The target was an ABM domain-containing protein from the fungal family Cryptococcaceae, possibly just one domain of it. The site was a mostly helical patch mixing charged and hydrophobic side chains.

Target sequence: MSFVKYVAFIAKEGKRQELLDLILQIRDEVLANEPGTKLFHVVVDPENGEIITWQHYENDQALEDRHNGKTHGLWLEKKGELVGSFVSRKLPFA

Starting nanobody (VHH): QVQLQESGGGLVQAGGSLRLSCAASGNSRRTGFMGWYRQAPGKEREFVAAINIGGETFYADSVKGRFTISRDNAKNTVYLQMNSLKPEDTAVYYCASVSSEYWGQGTQVTVSS

Folding the sequences together gives this model.
């Protein structure tokens, strides 16, 4: 069953551009190499600088592949230095 | 449904070395991507290192070049070799299944100056 992961990030002070660059790198690598990820959108809210991702996964296996893959490892290396807070939701399609 | 048991912590002087082990038991599908986190008093738990089933390794910048993660898939065990230890490496070190959020009980590492 396909679904969306909605994730909204606030970066640590002074780290927003670096966090955005990392998220965009991960997006590009995921879309190139992980066909179970159908879409991966990244936007920035101009009012508060929040970085919002909208990720469409074909099924639970596709999300599991993301979490076991190289891009997740790259994320783990930098997440603690870059992310101040985030919210994450797994949402079904209507 | 996964149990993780750390060992190898202790007291060591700055500049010294220590090797941590994490033996995993239970559902092997959930132990393919394993790692280490640490938590110092008054601080948030932070990522240290991870290794996937294929042997690719990932490190926090603060430990790169000093720490090495490895695994023995036959024993379902991961290791963290910690060299050139510094007082700021003092923490409780937790083994984790990275993708499944299973955690060990932790092992204390204390680096004295």
């Amino acid at each position: 069953m396909s679904f969306v992961k909605y994730v909204a990030f606030i970066a640590k002070e002074g780290k927003r551009q670096e966090l955005l660059d990392l998220i965009l790198q991960i997006r590009d690598e995921v879309l190139a190499n992980e066909p179970g990820t159908k879409l991966f959108h990244v936007v920035v809210d101009p009012e508060n600088g929040e970085i919002i991702t909208w990720q469409h996964y074909e099924n639970d296996q596709a999300l599991e592949d993301r979490h076991n893959g190289k891009t997740h490892g790259l994320w783990l290396e930098k997440k603690g230095e870059l992310v101040g807070s985030f919210v994450s939701r797994k949402l079904p399609f209507a | 449904q996964v149990q993780l048991q750390e060992s190898g912590g202790g007291l060591v002087q700055a500049g010294g070395s220590l090797r941590l082990s994490c033996a995993a038991s239970g559902n092997s599908r959930r132990t393919g991507f394993m790692g280490w986190y640490r938590q110092a008093p008054g601080k948030e738990r932070e990522f240290v290192a991870a290794i996937n089933i294929g042997g690719e390794t990932f490190y926090a910048d603060s430990v790169k070049g000093r720490f090495t993660i490895s695994r023995d898939n036959a024993k379902n065990t991961v290791y963290l070799q910690m060299n050139s230890l510094k007082p700021e490496d003092t923490a409780v070190y937790y083994c984790a299944s990275v993708s499944s959020e299973y955690w060990g009980q932790g092992t204390q590492v204390t680096v004295s100056s």

All structures and binding outcomes here were computed, and none was measured in an assay. Numbering is sequential along each chain, not by an antibody scheme, and mutations always refer to the binder.

At the start, the binder's Phe33 (CDR1) lay against target Asn68, and Phe58 (CDR2) covered target Lys70, Gly73 and Glu77. In CDR3, Val98 met target Leu76, while Ser99 touched target His67 and hydrogen-bonded to Asn68. Each candidate was made from, and compared with, the best so far: the working design.

## Candidate 1

The combination of p.Thr57Asn, p.Phe58Leu and p.Ser99Gln ranked far worse, and no reliable pose emerged. Thr57 had only grazed target Glu77, so losing the Phe58 ring or the Ser99 contacts seemed the likelier cause, though the mutations could not be separated.

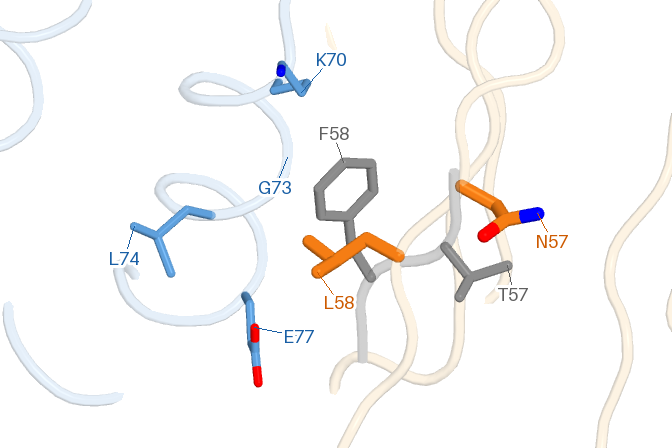
Mutations p.Phe58Leu and p.Thr57Asn near target Lys70, Gly73 and Glu77, with old side chains gray, new ones orange and target residues blue. In every panel, a dashed line is a polar contact in that particular model; the text follows the consensus of the predictions, so the two can differ.

## Candidate 2

Together, p.Phe58Tyr and p.Val98Ile were predicted to be harmful. Tyr58 kept target Gly73 and Glu77 but left Lys70, while Ile98 still met target Leu76. Binder Ser100 gained a hydrogen bond to target Glu64, but binder Asp61 lost its salt bridge to target Lys78. Those losses may have outweighed the gain.

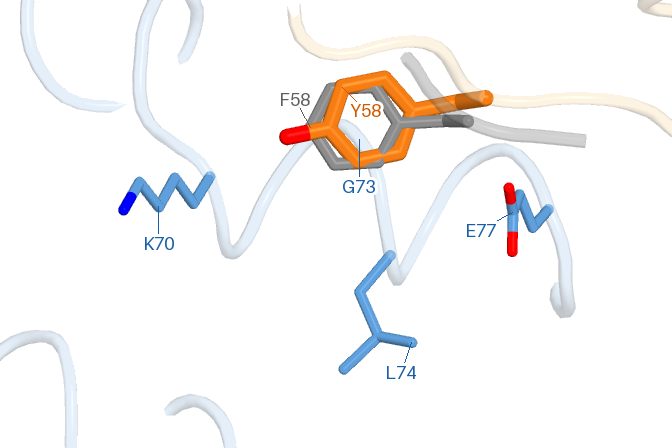
Mutation p.Phe58Tyr beside target Lys70, Gly73 and Glu77.

## Candidate 3

The calculation strongly disfavored p.Phe33Gly with p.Phe58Ala. The rings that had covered target Asn68 and the surface around Gly73 were both gone, and the model could not place the binder confidently. Such small replacements probably left too little to pack with.

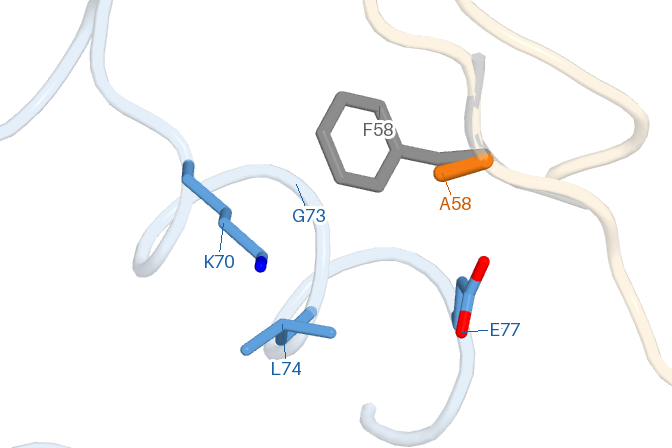
Mutation p.Phe58Ala, overlaid on the earlier pose, near target Lys70, Gly73 and Glu77.

## Candidate 4

With p.Phe58Lys and p.Tyr59His, the design ranked far worse and had no dependable pose. Tyr59 had bonded to target Glu77 through its backbone, which histidine could also offer. Lys58 was more suspect, since it traded a flat ring for a positive charge near target Lys70.

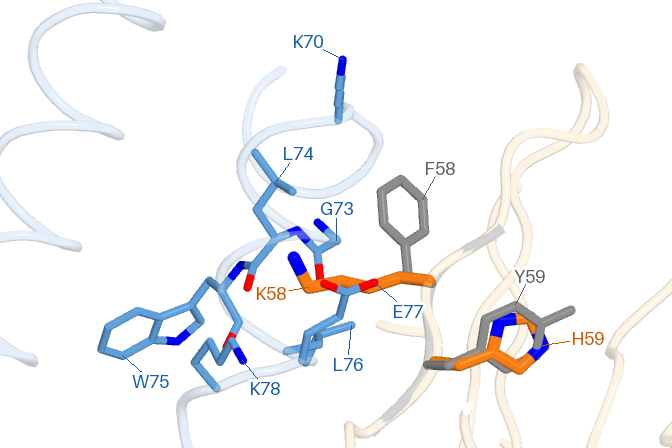
Mutations p.Phe58Lys and p.Tyr59His, overlaid on the earlier pose, near target Lys70, Gly73 and Glu77.

## Candidate 5

The set p.Phe33Met, p.Glu56Asp and p.Phe58Tyr ranked better and became the working design. Flexible Met33 kept target Asn68, added a backbone hydrogen bond to it and reached Gly73. In CDR2, Asp56 rested against target Lys70, which Glu56 had only brushed.

Tyr58 behaved as in candidate 2, suggesting that the gain involved the other mutations. It came despite losing the links from binder Asp61 to target Lys78 and from binder Ser99 to target Asn68.

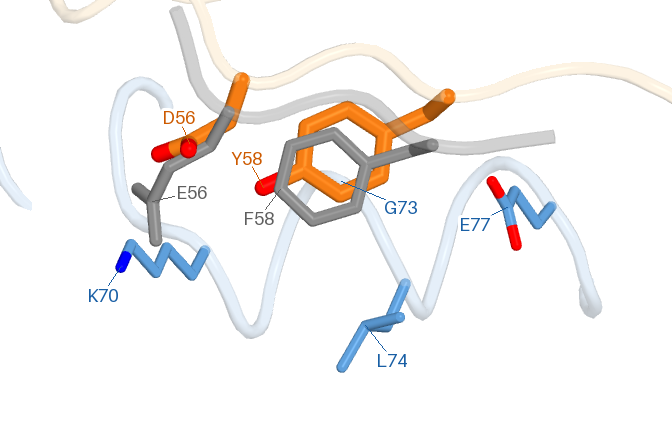
Mutations p.Phe58Tyr and p.Glu56Asp by target Lys70, Gly73 and Glu77.

## Candidate 6

Pairing p.Gly32Arg with p.Met33Leu in CDR1 was predicted to be very harmful. Leu33 held target Asn68 but lost Gly73. Meanwhile, Arg32 formed a salt bridge with target Asp65, binder Arg29 bonded to target Gln61, and Ser99 recovered its original contacts. The contacts did not explain so large a drop, though replacing glycine may have strained the loop.

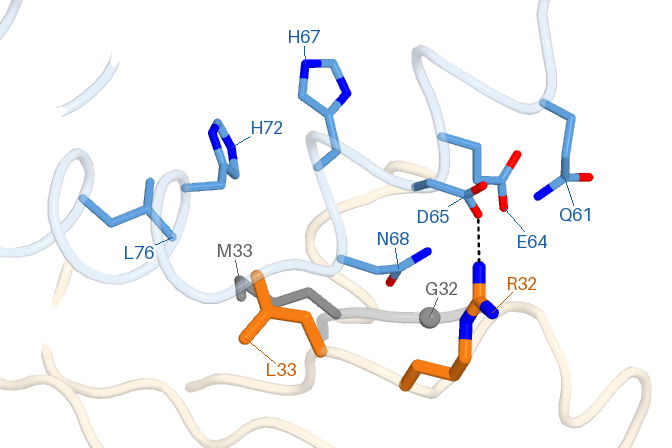
Mutations p.Met33Leu and p.Gly32Arg near target Asp65, Asn68 and His72.

## Candidate 7

The calculation favored p.Ser28Pro with p.Ser99Gly, and both were carried forward. Pro28, like the serine, made no lasting target contact. Gly99 skimmed target Glu64, His67 and Asn68, where Ser99 had by then only skimmed His67. Elsewhere, binder Arg30 settled against target Glu64, and Asp56 gained a salt bridge to target Lys70. A stiffer CDR1 or a less crowded CDR3 may have improved the seating.

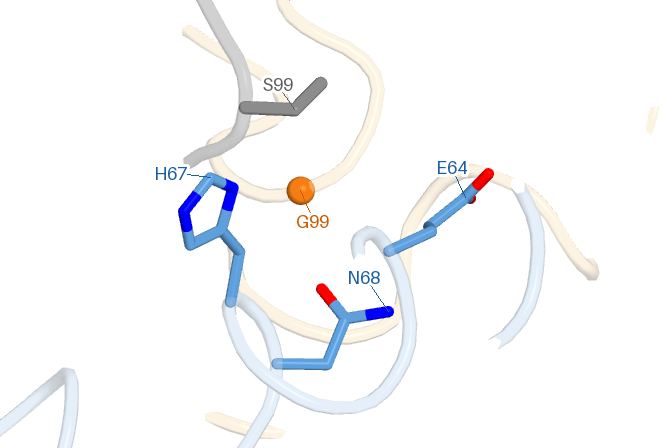
Mutation p.Ser99Gly, with the old binder overlaid on the new pose, near target Glu64, His67 and Asn68.

## Candidate 8

Combining p.Thr57Asn, p.Tyr58Arg and p.Gly99Glu ranked far worse, leaving no trustworthy pose. Arg58 removed the ring from target Gly73 and Glu77, and Glu99 put an acid where glycine had approached target Glu64. Lost packing and charge repulsion were both plausible.

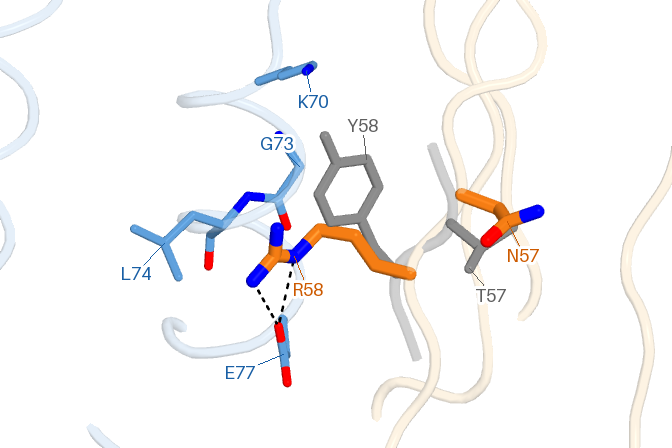
Mutations p.Tyr58Arg and p.Thr57Asn near target Lys70, Gly73 and Glu77.

## Candidate 9

The trio p.Gly32Arg, p.Met33Leu and p.Asp56Glu was heavily disfavored by the calculation. Arg32 and Leu33 both met target Asn68, and Leu33 reached His72, but the longer Glu56 lost the salt bridge to target Lys70. Since the CDR1 pair had already fared badly in candidate 6, Glu56 could not take all the blame.

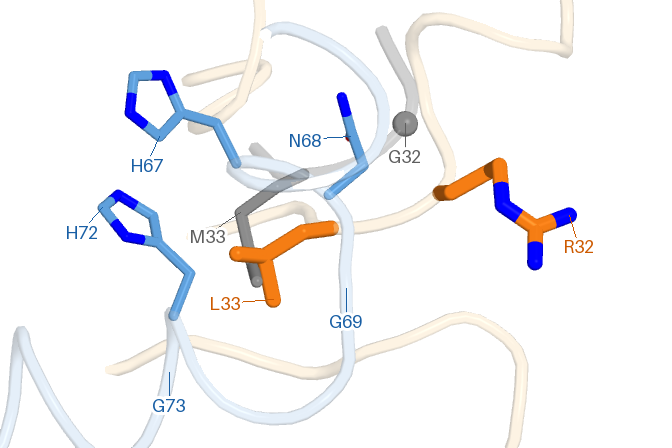
Mutations p.Met33Leu and p.Gly32Arg near target Asn68, His72 and Gly73.

## Candidate 10

Introducing p.Arg30Leu, p.Tyr58Ser and p.Val98Ile ranked worse. Leu30 gave up the arginine's packing and salt bridge with target Glu64, a likely cost. Ser58 kept target Gly73 and Glu77 and bonded to the Gly73 backbone, so a pose could survive without a ring. Firmer contact from Ile98 to target Leu76, and new bonds from binder Asn52 and Ile53 to target Asn68, did not compensate.

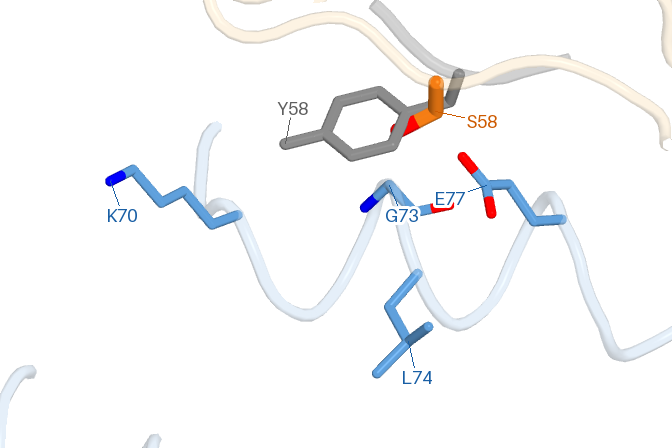
Mutation p.Tyr58Ser beside target Gly73 and Glu77.

## Candidate 11

As a group, p.Arg30Lys, p.Gly32Arg and p.Gly99Ser were predicted to be harmful. Lys30 preserved the salt bridge to target Glu64 but not the packing, suggesting that charge was only part of arginine's contribution. Arg32 again paired with target Asp65, while Ser99 lost glycine's light contacts.

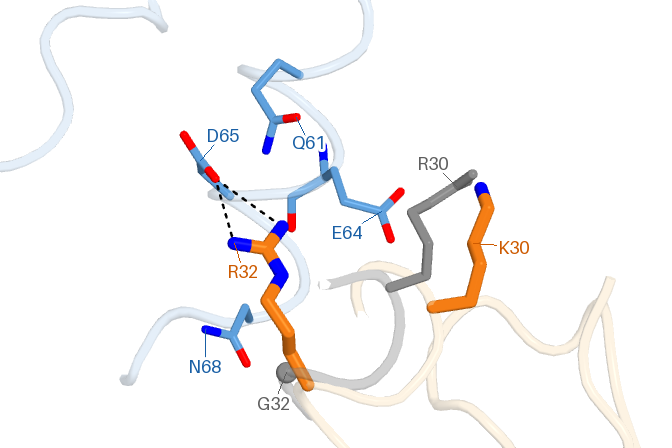
Mutations p.Gly32Arg and p.Arg30Lys near target Glu64, Asp65 and Asn68.

## Candidate 12

The design carrying p.Gly32Pro and p.Ser100Asn ranked worse. Pro32 pressed more closely on target Asn68 than glycine had, while Asn100 in CDR3 lost a faint contact with target Glu64. These small shifts explained little, but proline may have restricted a backbone that needed glycine's freedom.

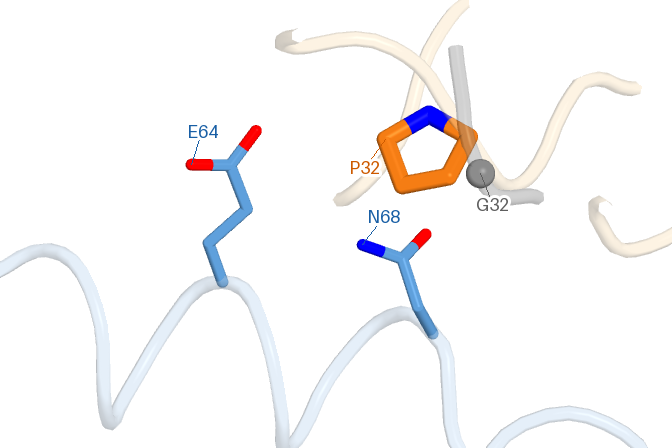
Mutation p.Gly32Pro near target Glu64 and Asn68.

## Candidate 13

Mutations p.Arg30Pro and p.Tyr58His were strongly disfavored. His58 stayed on target Gly73 and Glu77, adding a hydrogen bond to the latter. However, Pro30 abandoned target Glu64, and binder Asp56 lost its salt bridge to target Lys70. Losing both charge pairs probably mattered more.

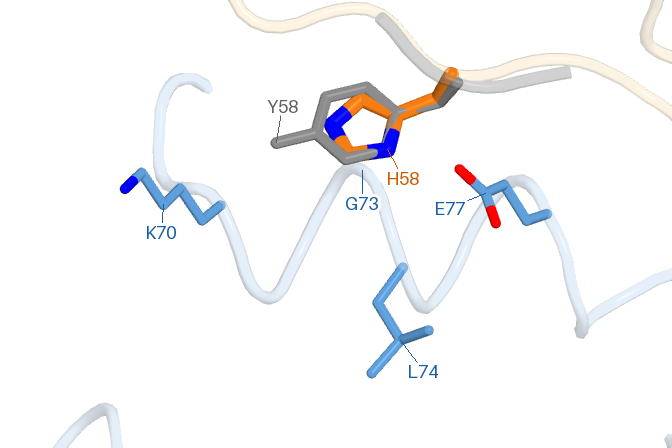
Mutation p.Tyr58His beside target Gly73 and Glu77.

## Candidate 14

In CDR2, p.Asn52Leu with p.Thr57Tyr was predicted to be harmless, ranking about level, and was not kept. Leu52 leaned on target Lys70, which asparagine had only grazed, while binder Asp56 lost its packing there, perhaps an even trade. Tyr57 stayed as peripheral to target Glu77 as threonine had been.

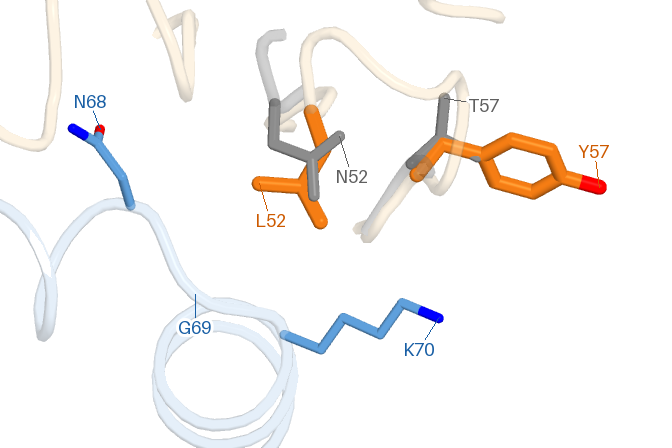
Mutations p.Asn52Leu and p.Thr57Tyr near target Asn68, Gly69 and Lys70.

## Candidate 15

The set p.Arg30Tyr, p.Ala50Met and p.Asp56Glu ranked far worse, with no convincing pose. It altered the binder's partners for both target Glu64 and Lys70, and added bulk in CDR2 where Ala50 had just reached target Leu76. Any of these could have upset the fit.

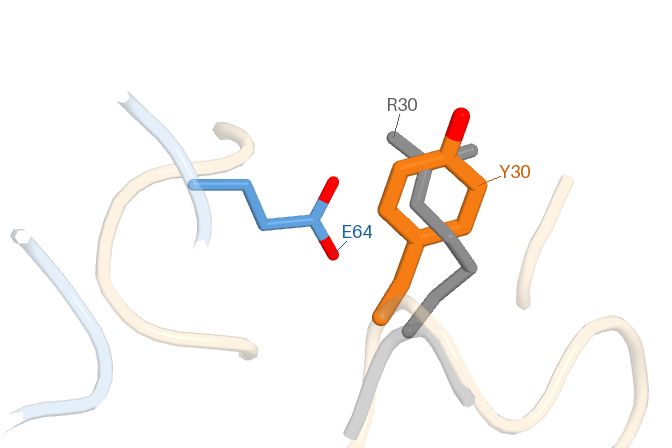
Mutation p.Arg30Tyr, overlaid on the earlier pose, near target Glu64.

## Candidate 16

A large penalty was predicted for p.Arg29Met, p.Asp56Asn and p.Ser100Pro. Asn56 still lay against target Lys70 but, being neutral, could not form the salt bridge. Met29 remained marginal at target Glu64, Pro100 drew away from it, and binder Arg30 lost its packing there. Both charged anchors appeared to suffer.

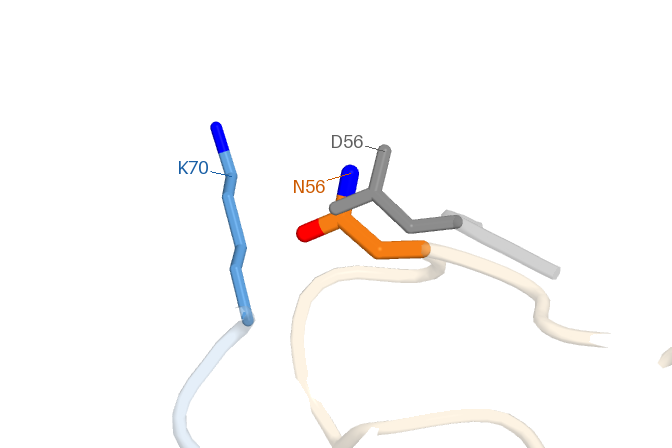
Mutation p.Asp56Asn beside target Lys70.

## Candidate 17

With p.Thr31Phe, p.Val98Ile and p.Glu101Gly, the design ranked better and became the working design. Ile98 sat against target Leu76, a natural hydrophobic partner that Val98 had by then only brushed. Binder Asp56 lost packing on target Lys70 but kept its salt bridge.

Positions 31 and 101 had no steady target contact before or after, though they may have shaped the loops. Ile98 had also appeared in two candidates that ranked worse, so it could not be credited alone.

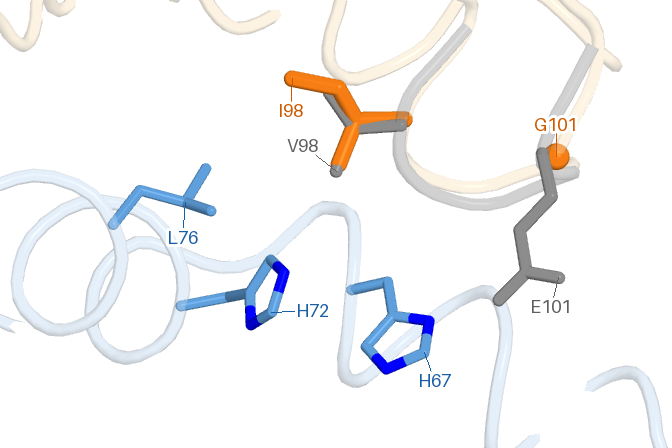
Mutations p.Val98Ile and p.Glu101Gly with target His67, His72 and Leu76.

## Candidate 18

The combination p.Tyr59Lys, p.Gly99His and p.Ser100Gln was predicted to be very harmful. Lys59 retained the backbone bond to target Glu77, His99 met target His67, and Gln100 left target Glu64. Salt bridges from binder Asp56 to target Lys70 and from binder Lys64 to target Glu77 disappeared. Added bulk at 99 may have shifted the binder.

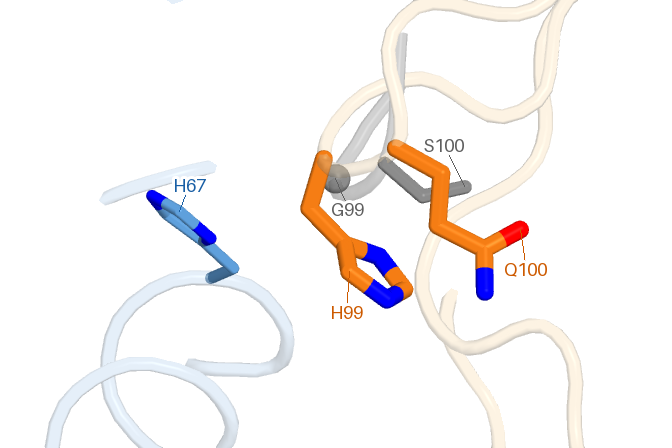
Mutations p.Gly99His and p.Ser100Gln, with the old binder overlaid on the new pose, near target His67.

## Candidate 19

Taken together, p.Tyr59Leu, p.Gly99Leu and p.Ser100Gly ranked far worse. Leu59 also kept the backbone bond, and Gly100 made no lasting contact. Leu99 put a greasy side chain against target Glu64 while binder Arg30 lost its packing there, probably a poor exchange. Extra contact from binder Asp56 and Tyr58 to target Lys70 did not offset it.

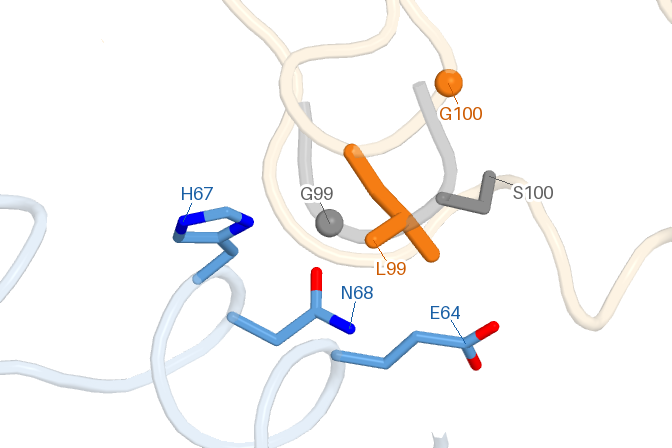
Mutations p.Gly99Leu and p.Ser100Gly near target Glu64, His67 and Asn68.

## The final design

Candidate 17 was the best overall and ranked far better than the start, with a confidently predicted interface. It carried p.Ser28Pro, p.Thr31Phe, p.Phe33Met, p.Glu56Asp, p.Phe58Tyr, p.Val98Ile, p.Ser99Gly and p.Glu101Gly.

Final sequence: QVQLQESGGGLVQAGGSLRLSCAASGNPRRFGMMGWYRQAPGKEREFVAAINIGGDTYYADSVKGRFTISRDNAKNTVYLQMNSLKPEDTAVYYCASIGSGYWGQGTQVTVSS

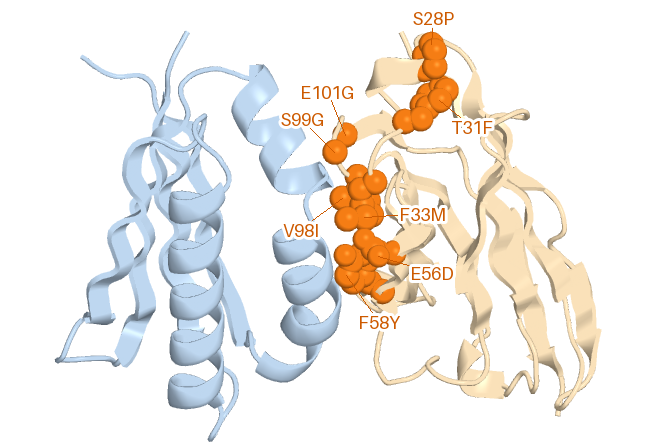
The final complex, with the target pale blue, the binder pale orange and side chains that differ from the start as orange spheres.

## What the target wanted

The predictions favored complementary charges around the site: binder Arg30 for target Glu64, the short acid Asp56 for target Lys70, and framework Lys64 for target Glu77. Between them, they favored binder Met33 on target Asn68 and an aromatic ring at 58 over target Gly73 and Glu77. Hydrophobic Ile98 and framework Phe47 covered target Leu76, and the backbone of binder Tyr59 bonded to target Glu77. Binder Asp61 remained near target Glu81, a possible repulsion left untested.

The calculation disfavored candidates that replaced Arg30, Asp56, Tyr59 or Gly32, or put a large side chain at 99 or a positive charge at 58. Since mutations always came in groups, these preferences were inferences. Added contacts often failed to improve the ranking, so the predictions favored preserving the charge pairs and the glycines at 32 and 99 over simply touching more of the target.